# Fitting a nanobody to Imm1

One aspartate stood out on the target: set in a strand, it formed salt bridges with two arginines of the starting nanobody at once. The target was the immunity protein Imm1 from Pseudonocardiaceae. Every structure and outcome here was computed, and none was measured at the bench.

The target sequence: MTLVAAVPTFRDGVPGGETVDVTNDEDVTRLVELLAQPWADTGSIQTDDAVLDVHVHDRWGYLLYSGEGGYLVTDGDPDSPAVPSEVGFPAGSGLPVERITGALREFVRTRRLPSAVQWRDAG

The starting nanobody: QLQLVESGGGLVQAGGSLRLSCTASGSVFRQGWFRQGPGKEREFVAYILVGSGSTYYADSVKGRFTISRDNAKNTLYLQMNSLKSEDTAVYYCAATAKGGGGRRVWGKGTRVTVSS

The predicted pose of the binder on its target:
């Protein structure tokens, strides 16, 4: 079963979107590279029972989980900046992007809250 | 442009009930309710995943609030029972659009006031 990531974009003042089929670790790598682009906004991956929102900025990665267990954000590095998007990642919720890449790979494989990172209540 | 229109807020006595509605103008894959009480940060209340129909609730409302969706009308509901003064807030509908790469959209909110 193929998961689809959706990534909002904003290029030269024009809103848009991209989708990425995500089936394996290489697809996750490609997704993270897309999210790292300056014109990409917070992306998401939806399963039957959960949504994982993902933001990448300046080598920081941020995850927001909506599913069994609640509404949770990565409990990250206190030096990580806030992301002032409508998804709302508070300061201190970011991790090195390699860490959230691992968690994304786990989510794609298991379809459940990744154990590779720590979580806290998003609100 | 996805638009969300809330209704159903009002004044109610503690122990009472209200039903909130939120109609989306386009396709969504997640829709939910958040609230902001006086002097507080916005907090999660409940959401539904449109595809599966799975629902999730904040601990503070479990057993008292029920989220549901009429897919034919593209309308989300929040049935709020056994209301407490702590439930006083502006209630916002939020959704993740299927278009625009999953862009997030918020409604303007509907006020719920629970009096003693």
């Amino acid at each position: 079963m193929t998961l689809v990531a959706a990534v909002p974009t904003f290029r030269d003042g024009v809103p848009g979107g991209e989708t990425v089929d995500v089936t394996n670790d290489e697809d996750v790598t490609r997704l993270v590279e897309l999210l790292a682009q300056p014109w990409a906004d917070t992306g998401s991956i939806q399963t039957d029972d959960a949504v994982l929102d993902v933001h990448v900025h300046d080598r920081w990665g941020y995850l927001l989980y909506s599913g069994e267990g609640g509404y949770l954000v990565t409990d990250g590095d206190p030096d990580s900046p806030a992301v002032p998007s409508e998804v709302g990642f508070p300061a201190g919720s970011g991790l090195p992007v390699e860490r959230i890449t691992g968690a994304l790979r786990e989510f794609v494989r298991t379809r459940r809250l990744p154990s590779a990172v720590q979580w806290r209540d998003a609100g | 442009q996805l638009q969300l229109v809330e209704s159903g807020g009002g004044l109610v006595q503690a122990g009472g009930s209200l039903r909130l509605s939120c109609t989306a103008s386009g396709s969504v894959f997640r829709q939910g309710w958040f609230r902001q009480g006086p002097g507080k940060e916005r907090e999660f209340v409940a959401y539904i995943l449109v595809g599966s129909g799975s629902t999730y609730y904040a601990d503070s409302v479990k057993g008292r609030f029920t989220i549901s969706r009429d897919n034919a009308k593209n309308t989300l509901y929040l049935q709020m029972n056994s209301l407490k003064s702590e439930d006083t807030a502006v209630y916002y509908c939020a959704a993740t659009a299927k278009g625009g790469g999953g862009r997030r959209v918020w409604g303007k909110g509907t006020r719920v006031t629970v009096s003693s």

We will number residues sequentially along each chain, without an antibody scheme. All edits were to the binder, and each variant faced the best design so far, the incumbent.

## 1. G to L at position 101

We begin in the binder's third loop, where G101, hydrogen-bonded backbone to backbone with target V7, became leucine. Predicted affinity was far lower. The variant had no reliable placement on the target. Such a close backbone approach probably left little room for a large side chain.

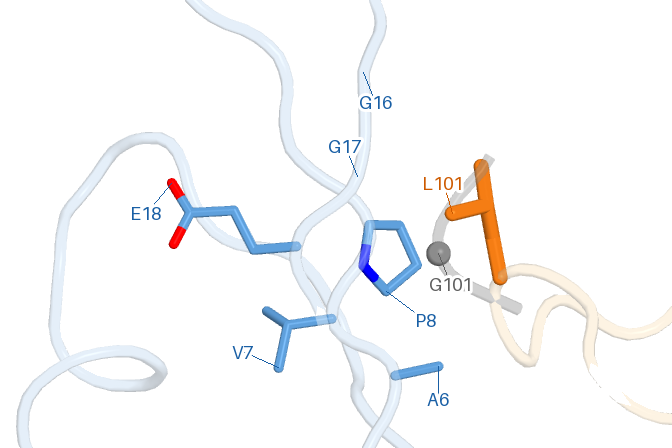
G to L at position 101, with the old side chain gray, the new one orange, and target residues including V7, P8 and G16 blue. The close-ups each come from a single predicted structure, whose polar contacts are dashed; the discussion ignores those that don't recur across predictions.

## 2. R to A at position 103

Two residues along, binder R103 bonded to the backbone of target T9 and formed a salt bridge with target D41. Cutting it to alanine was predicted to diminish binding. The pose became uncertain, plausibly because a methyl group could supply neither interaction.

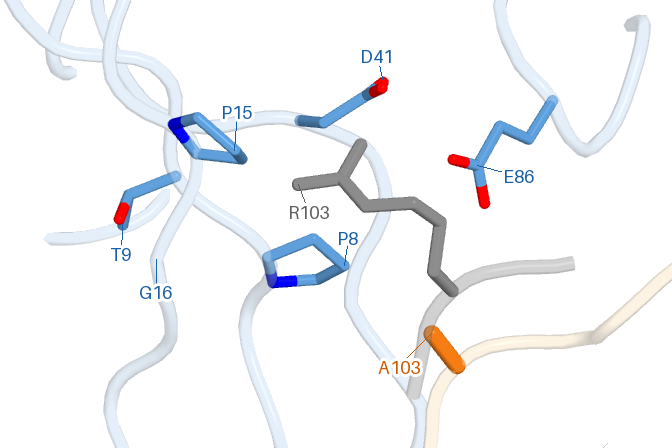
R to A at position 103, near target T9, D41 and E86.

## 3. F to T at position 29

Now to the first loop, where binder F29 rested against target Q46 and V51. Threonine here was predicted to be very harmful. No dependable complex emerged, suggesting that a short, polar side chain could not cover the strand surface as the ring had.

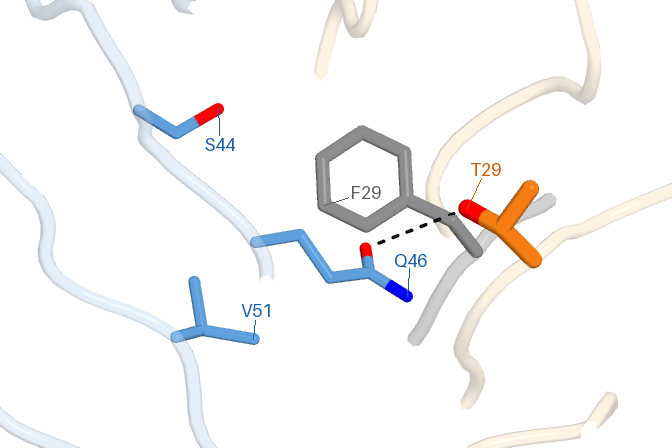
F to T at position 29, beside target S44, Q46 and V51.

## 4. R to S at position 103

Next, serine replaced binder R103, the partner of target T9 and D41. Predicted affinity was lower, and the binding geometry was unresolved. Serine could offer a hydrogen bond, but presumably lacked the necessary reach or charge.

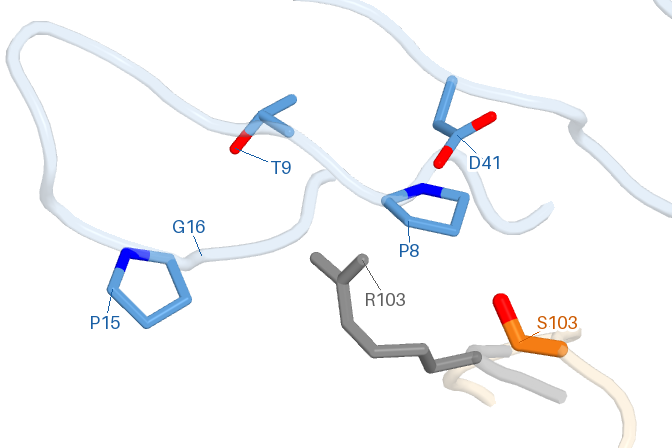
R to S at position 103, with target P8, T9 and D41.

## 5. Y to D at position 56

Binder Y56 only grazed target G67. Changing it to aspartate was predicted to diminish binding sharply, and left no convincing pose. That faint contact hardly explained the loss, though a negative charge may have been unwelcome near target D49 and E68.

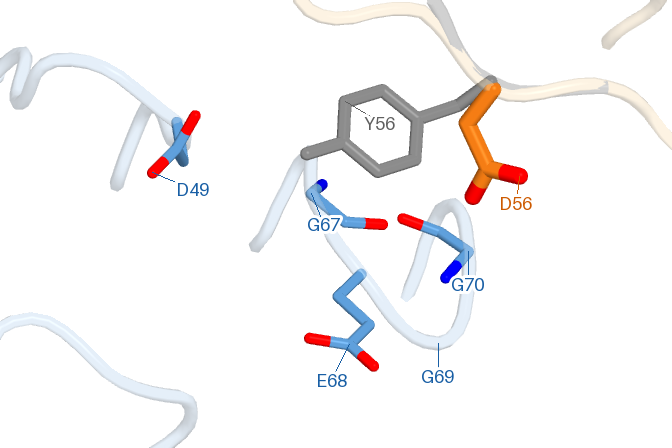
Y to D at position 56, laid onto the earlier design's pose near target D49, G67 and E68.

## 6. F to N at position 29

Asparagine took the place of binder F29, the ring against target Q46 and V51. The variant had much lower predicted affinity and could not be placed with confidence. An amide was probably a poor partner for the valine's hydrocarbon surface.

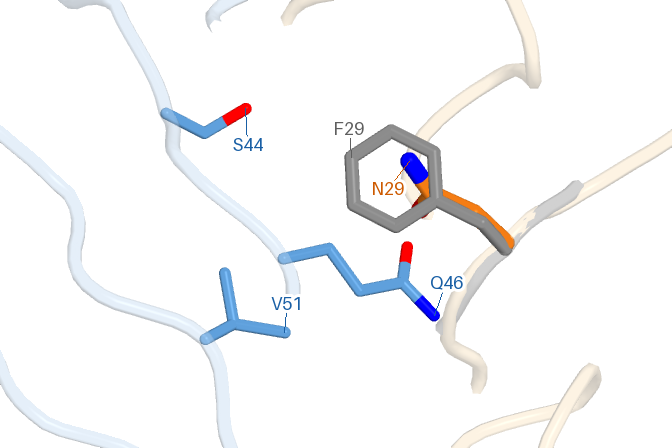
F to N at position 29, overlaid on the earlier pose beside target Q46 and V51.

## 7. F to M at position 29 and Y to H at position 47

Two edits came together. Methionine replaced binder F29, which touched target Q46 and V51, and histidine replaced binder Y47, which leaned on target S66 and bonded to the backbone of target G67. The pair was predicted to be strongly harmful, with no settled pose. Either the lost phenyl ring or histidine's shorter reach could have been responsible.

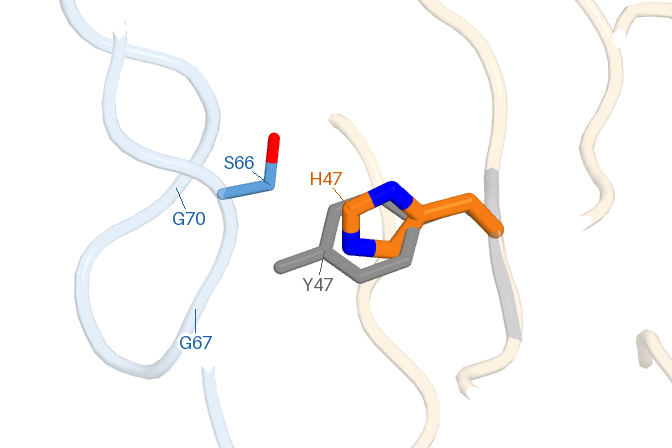
Y to H at position 47, overlaid on the earlier pose near target S66, G67 and G70.

## 8. G to A at position 100

Binder G100, which brushed target P8, G16 and G17, gained a methyl group to become alanine. This was predicted to boost binding, and the variant became the incumbent. Alanine only skimmed target G16 and G17, so contacts did not explain the gain. Perhaps replacing a flexible glycine steadied the loop.

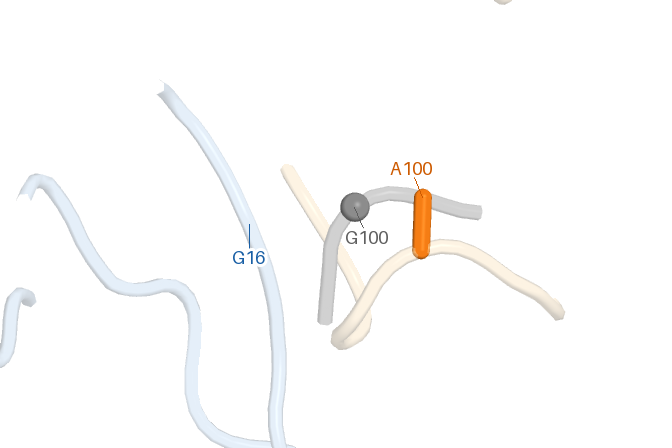
G to A at position 100, next to target G16.

## 9. A to D at position 97

On that new background, aspartate replaced binder A97, which had no lasting target contact. Predicted affinity was lower. The aspartate found no partner either, while binder S52 lost its backbone bond to target D48 and binder R104 lost its packing against target V87. The effect seemed indirect, possibly a shift in the loop.

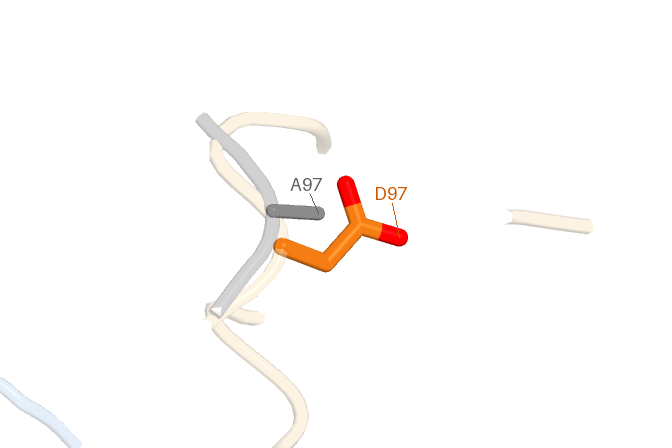
A to D at position 97, with no target residue close enough to draw.

## 10. F to S at position 29

Binder F29 still lay against target Q46 and V51 when it was changed to serine. The edit was predicted to diminish binding greatly. No trustworthy arrangement remained, and as with threonine and asparagine, the likely cause was lost nonpolar surface.

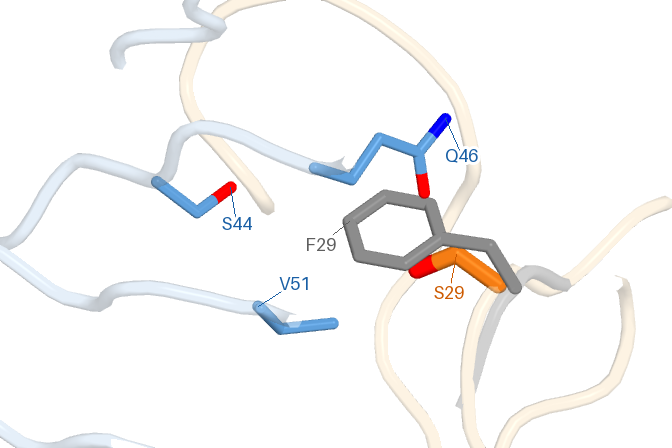
F to S at position 29, laid onto the earlier pose with target S44, Q46 and V51.

## 11. R to V at position 103 and R to E at position 104

In the incumbent, binder R103 touched target P8, bonded to the T9 backbone and formed a salt bridge with E86. Binder R104 formed one with target D53, bonded to T42 and E86, and lay against E86 and V87. With valine and glutamate in their respective places, predicted affinity was far lower and the pose was in doubt. Turning a positive pair negative probably suited this acidic patch badly, though neither edit was isolated.

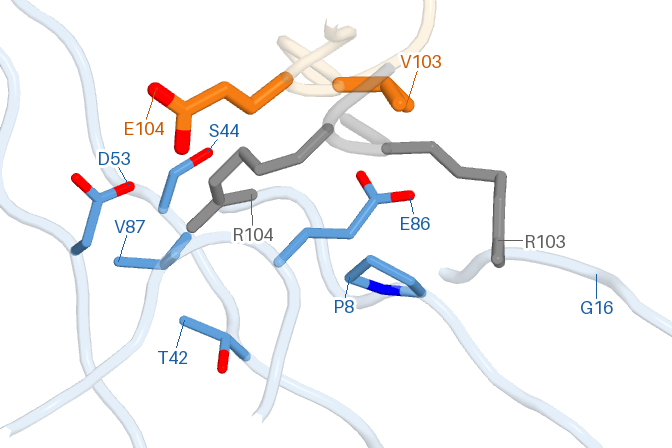
R to V at position 103 and R to E at position 104, near target P8, D53, E86 and V87.

## 12. Y to L at position 56 and R to T at position 104

Leucine replaced binder Y56, by now resting on target G69, G70 and Y71, while threonine replaced binder R104, the partner of target T42, D53, E86 and V87. Together they were predicted to be very harmful. No clear binding mode survived. Two separate patches may have weakened at once, but we cannot divide the blame.

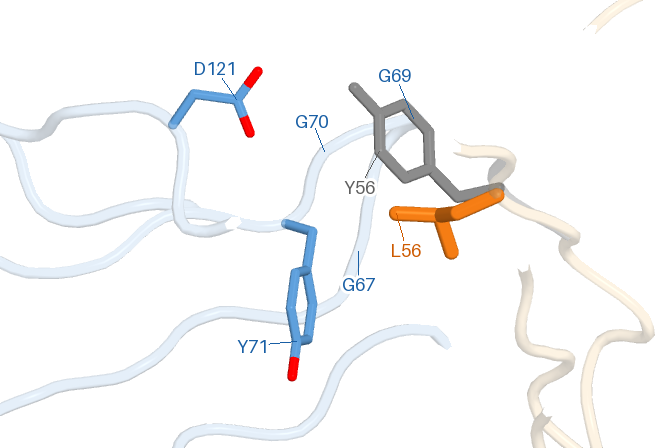
Y to L at position 56, overlaid on the earlier pose beside target G69, G70 and Y71.

## 13. F to L at position 29

What about leucine in place of binder F29, against target Q46 and V51? Predicted affinity was lower. Leucine kept the contact with Q46 but not V51, and binder S52 lost its backbone bond to target D48. Nonpolar bulk apparently preserved a pose, while the broader ring better spanned both target residues.

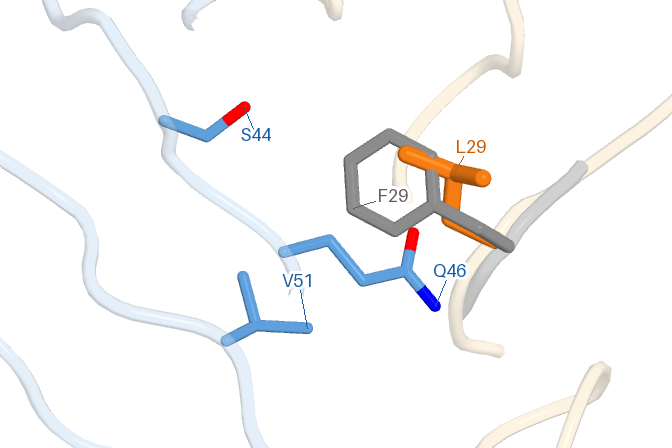
F to L at position 29, with target S44, Q46 and V51.

## 14. Q to M at position 31 and G to D at position 99

Neither binder Q31 nor G99 touched the target consistently. Changing them to methionine and aspartate was predicted to be helpful, and both edits joined A100 in the incumbent. The new residues made no stable contacts either, leaving the gain unexplained. Either edit, or both, might have influenced loop shape.

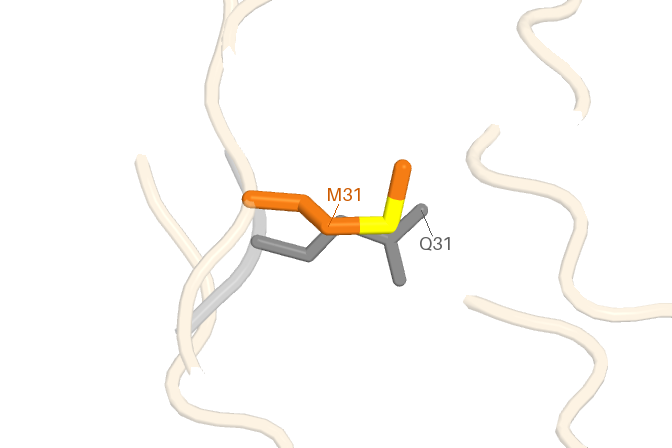
Q to M at position 31, with no target residue within drawing distance.

## 15. A to D at position 97

Aspartate was tried again at binder A97, which still had no regular target partner. This time it was predicted to be severely harmful. Though D97 made no persistent contact, binder F29 lost target V51, and binder Y47 and R103 lost bonds to the backbones of target G70 and G16, respectively. A new backbone bond from binder F44 to target G123 and a salt bridge from binder R103 to target D41 evidently did not compensate. Both attempts suggested that aspartate here disturbed the wider fit.

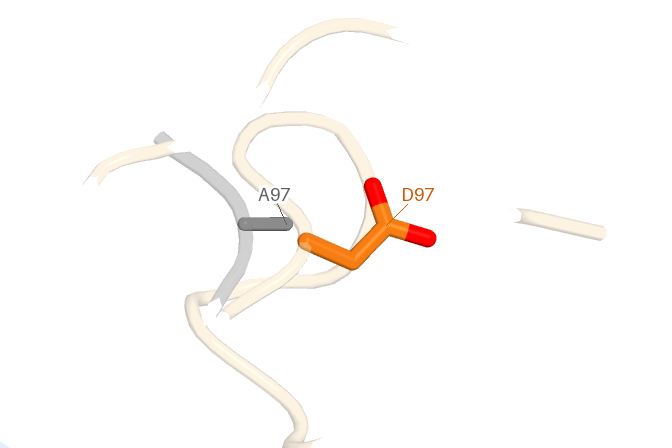
A to D at position 97, with no target residue near enough to show.

## 16. Y to G at position 56

Binder Y56 lay across target G69, G70 and Y71. Replacing it with glycine was predicted to diminish binding. Glycine held no contact, binder F44 came away from target G123, and binder Y47 lost its bond to the target G70 backbone. The tyrosine ring probably helped seat its aromatic neighbours too.

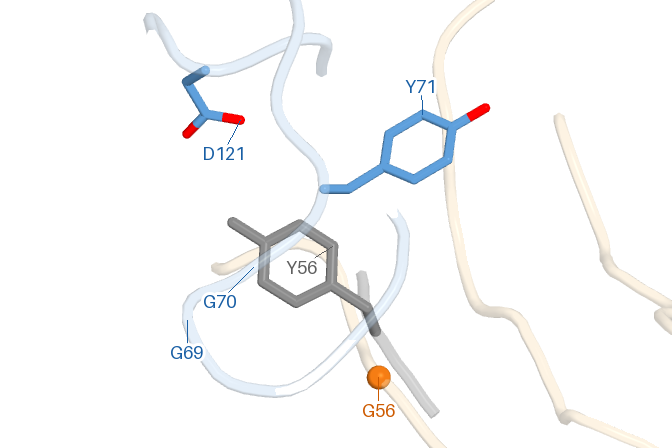
Y to G at position 56, near target G69, G70 and Y71.

## 17. R to F at position 104

Binder R104 bonded to target T42, G43 and E86, paired with target D53, and pressed against target E86 and V87. With phenylalanine there, predicted affinity was much lower. No credible pose was found, presumably because a rigid ring could not mimic a flexible stem with a charged, hydrogen-bonding tip.

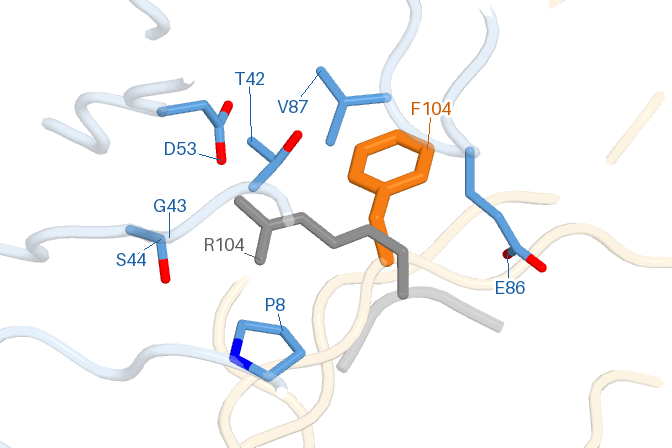
R to F at position 104, among target T42, G43, D53, E86 and V87.

## 18. T to D at position 96

At the base of the third loop, binder T96 had no sustained target contact. Aspartate there was predicted to boost binding greatly, and the edit was carried into the incumbent. D96 did not engage the target itself, but binder W106 gained packing and a hydrogen bond with target E86. Meanwhile, salt bridges disappeared between binder R103 and target E86, and between binder R104 and target D53. The loop may have settled into a better fit that did not need them.

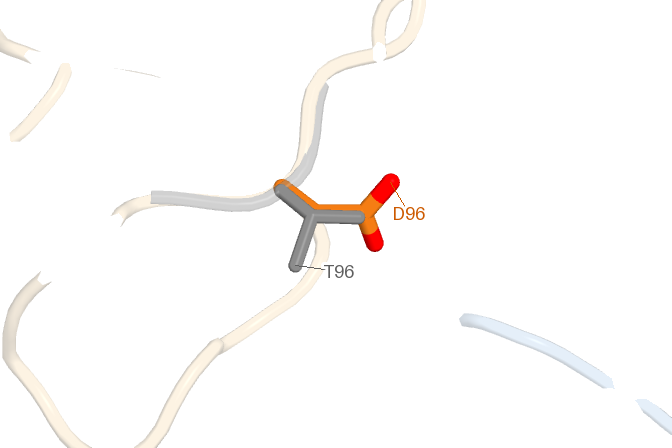
T to D at position 96, with no target residue close enough to appear.

## 19. R to E at position 30 and L to V at position 49

Binder R30 touched target V51, bonded to S66 and formed a salt bridge with D53, while binder L49 nestled against target D49, A50 and S66. Changing them to glutamate and valine was predicted to be highly harmful, and the complex became ill defined. Repulsion from target D53 was a plausible cause, but the shorter valine may have contributed.

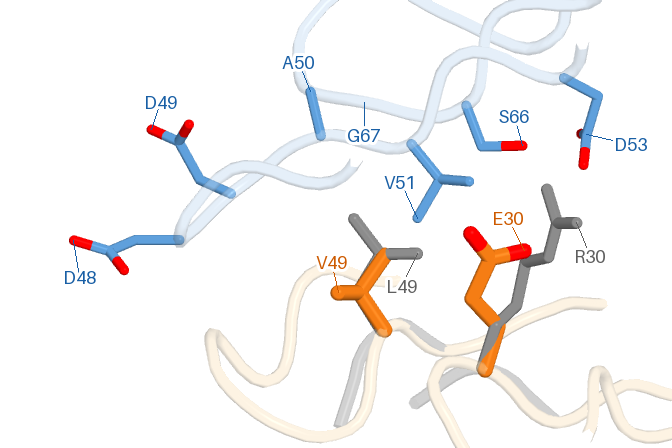
R to E at position 30 and L to V at position 49, overlaid on the earlier pose near target D49, A50, D53 and S66.

## What the target asked of a binder

The best design was variant 18, with far higher predicted affinity than the start. It carried Q to M at position 31, T to D at position 96, G to D at position 99 and G to A at position 100.

Its sequence: QLQLVESGGGLVQAGGSLRLSCTASGSVFRMGWFRQGPGKEREFVAYILVGSGSTYYADSVKGRFTISRDNAKNTLYLQMNSLKSEDTAVYYCAADAKDAGGRRVWGKGTRVTVSS

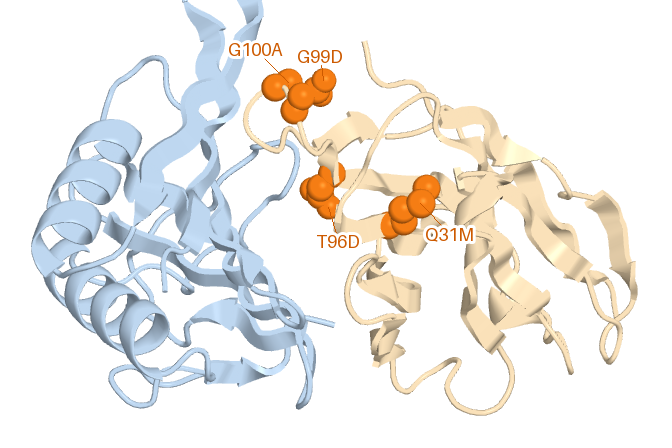
The whole final complex, with the target pale blue, the binder pale orange and side chains that differ from the start as orange spheres.

So what should we take away? The predictions favored aromatic side chains on the target's strands: binder F29 across target Q46 and V51, and binder F44, Y47 and Y56 around target Y71. Beside them, the binder's nonpolar L49 and small S52 held the stretch from target D48 to A50, and glycine at binder position 101 allowed a backbone bond to target V7.

They also favored keeping the binder's arginines, apparently for reach as well as charge. In the final model, R30 kept its salt bridge with target D53, the aspartate we began with. Binder R103 bonded to the backbones of target T9 and G16, and binder R104 lay on target E86 and V87, with binder W106 also engaging E86.

The predictions went against small polar residues at binder position 29, leucine at 101, shortening R103, aspartate at 56 or 97, and variants that reversed an interface arginine's charge. They favored preserving the main contact residues and adjusting the loops around them, since every predicted gain came from positions that touched the target lightly or had no steady contact with it.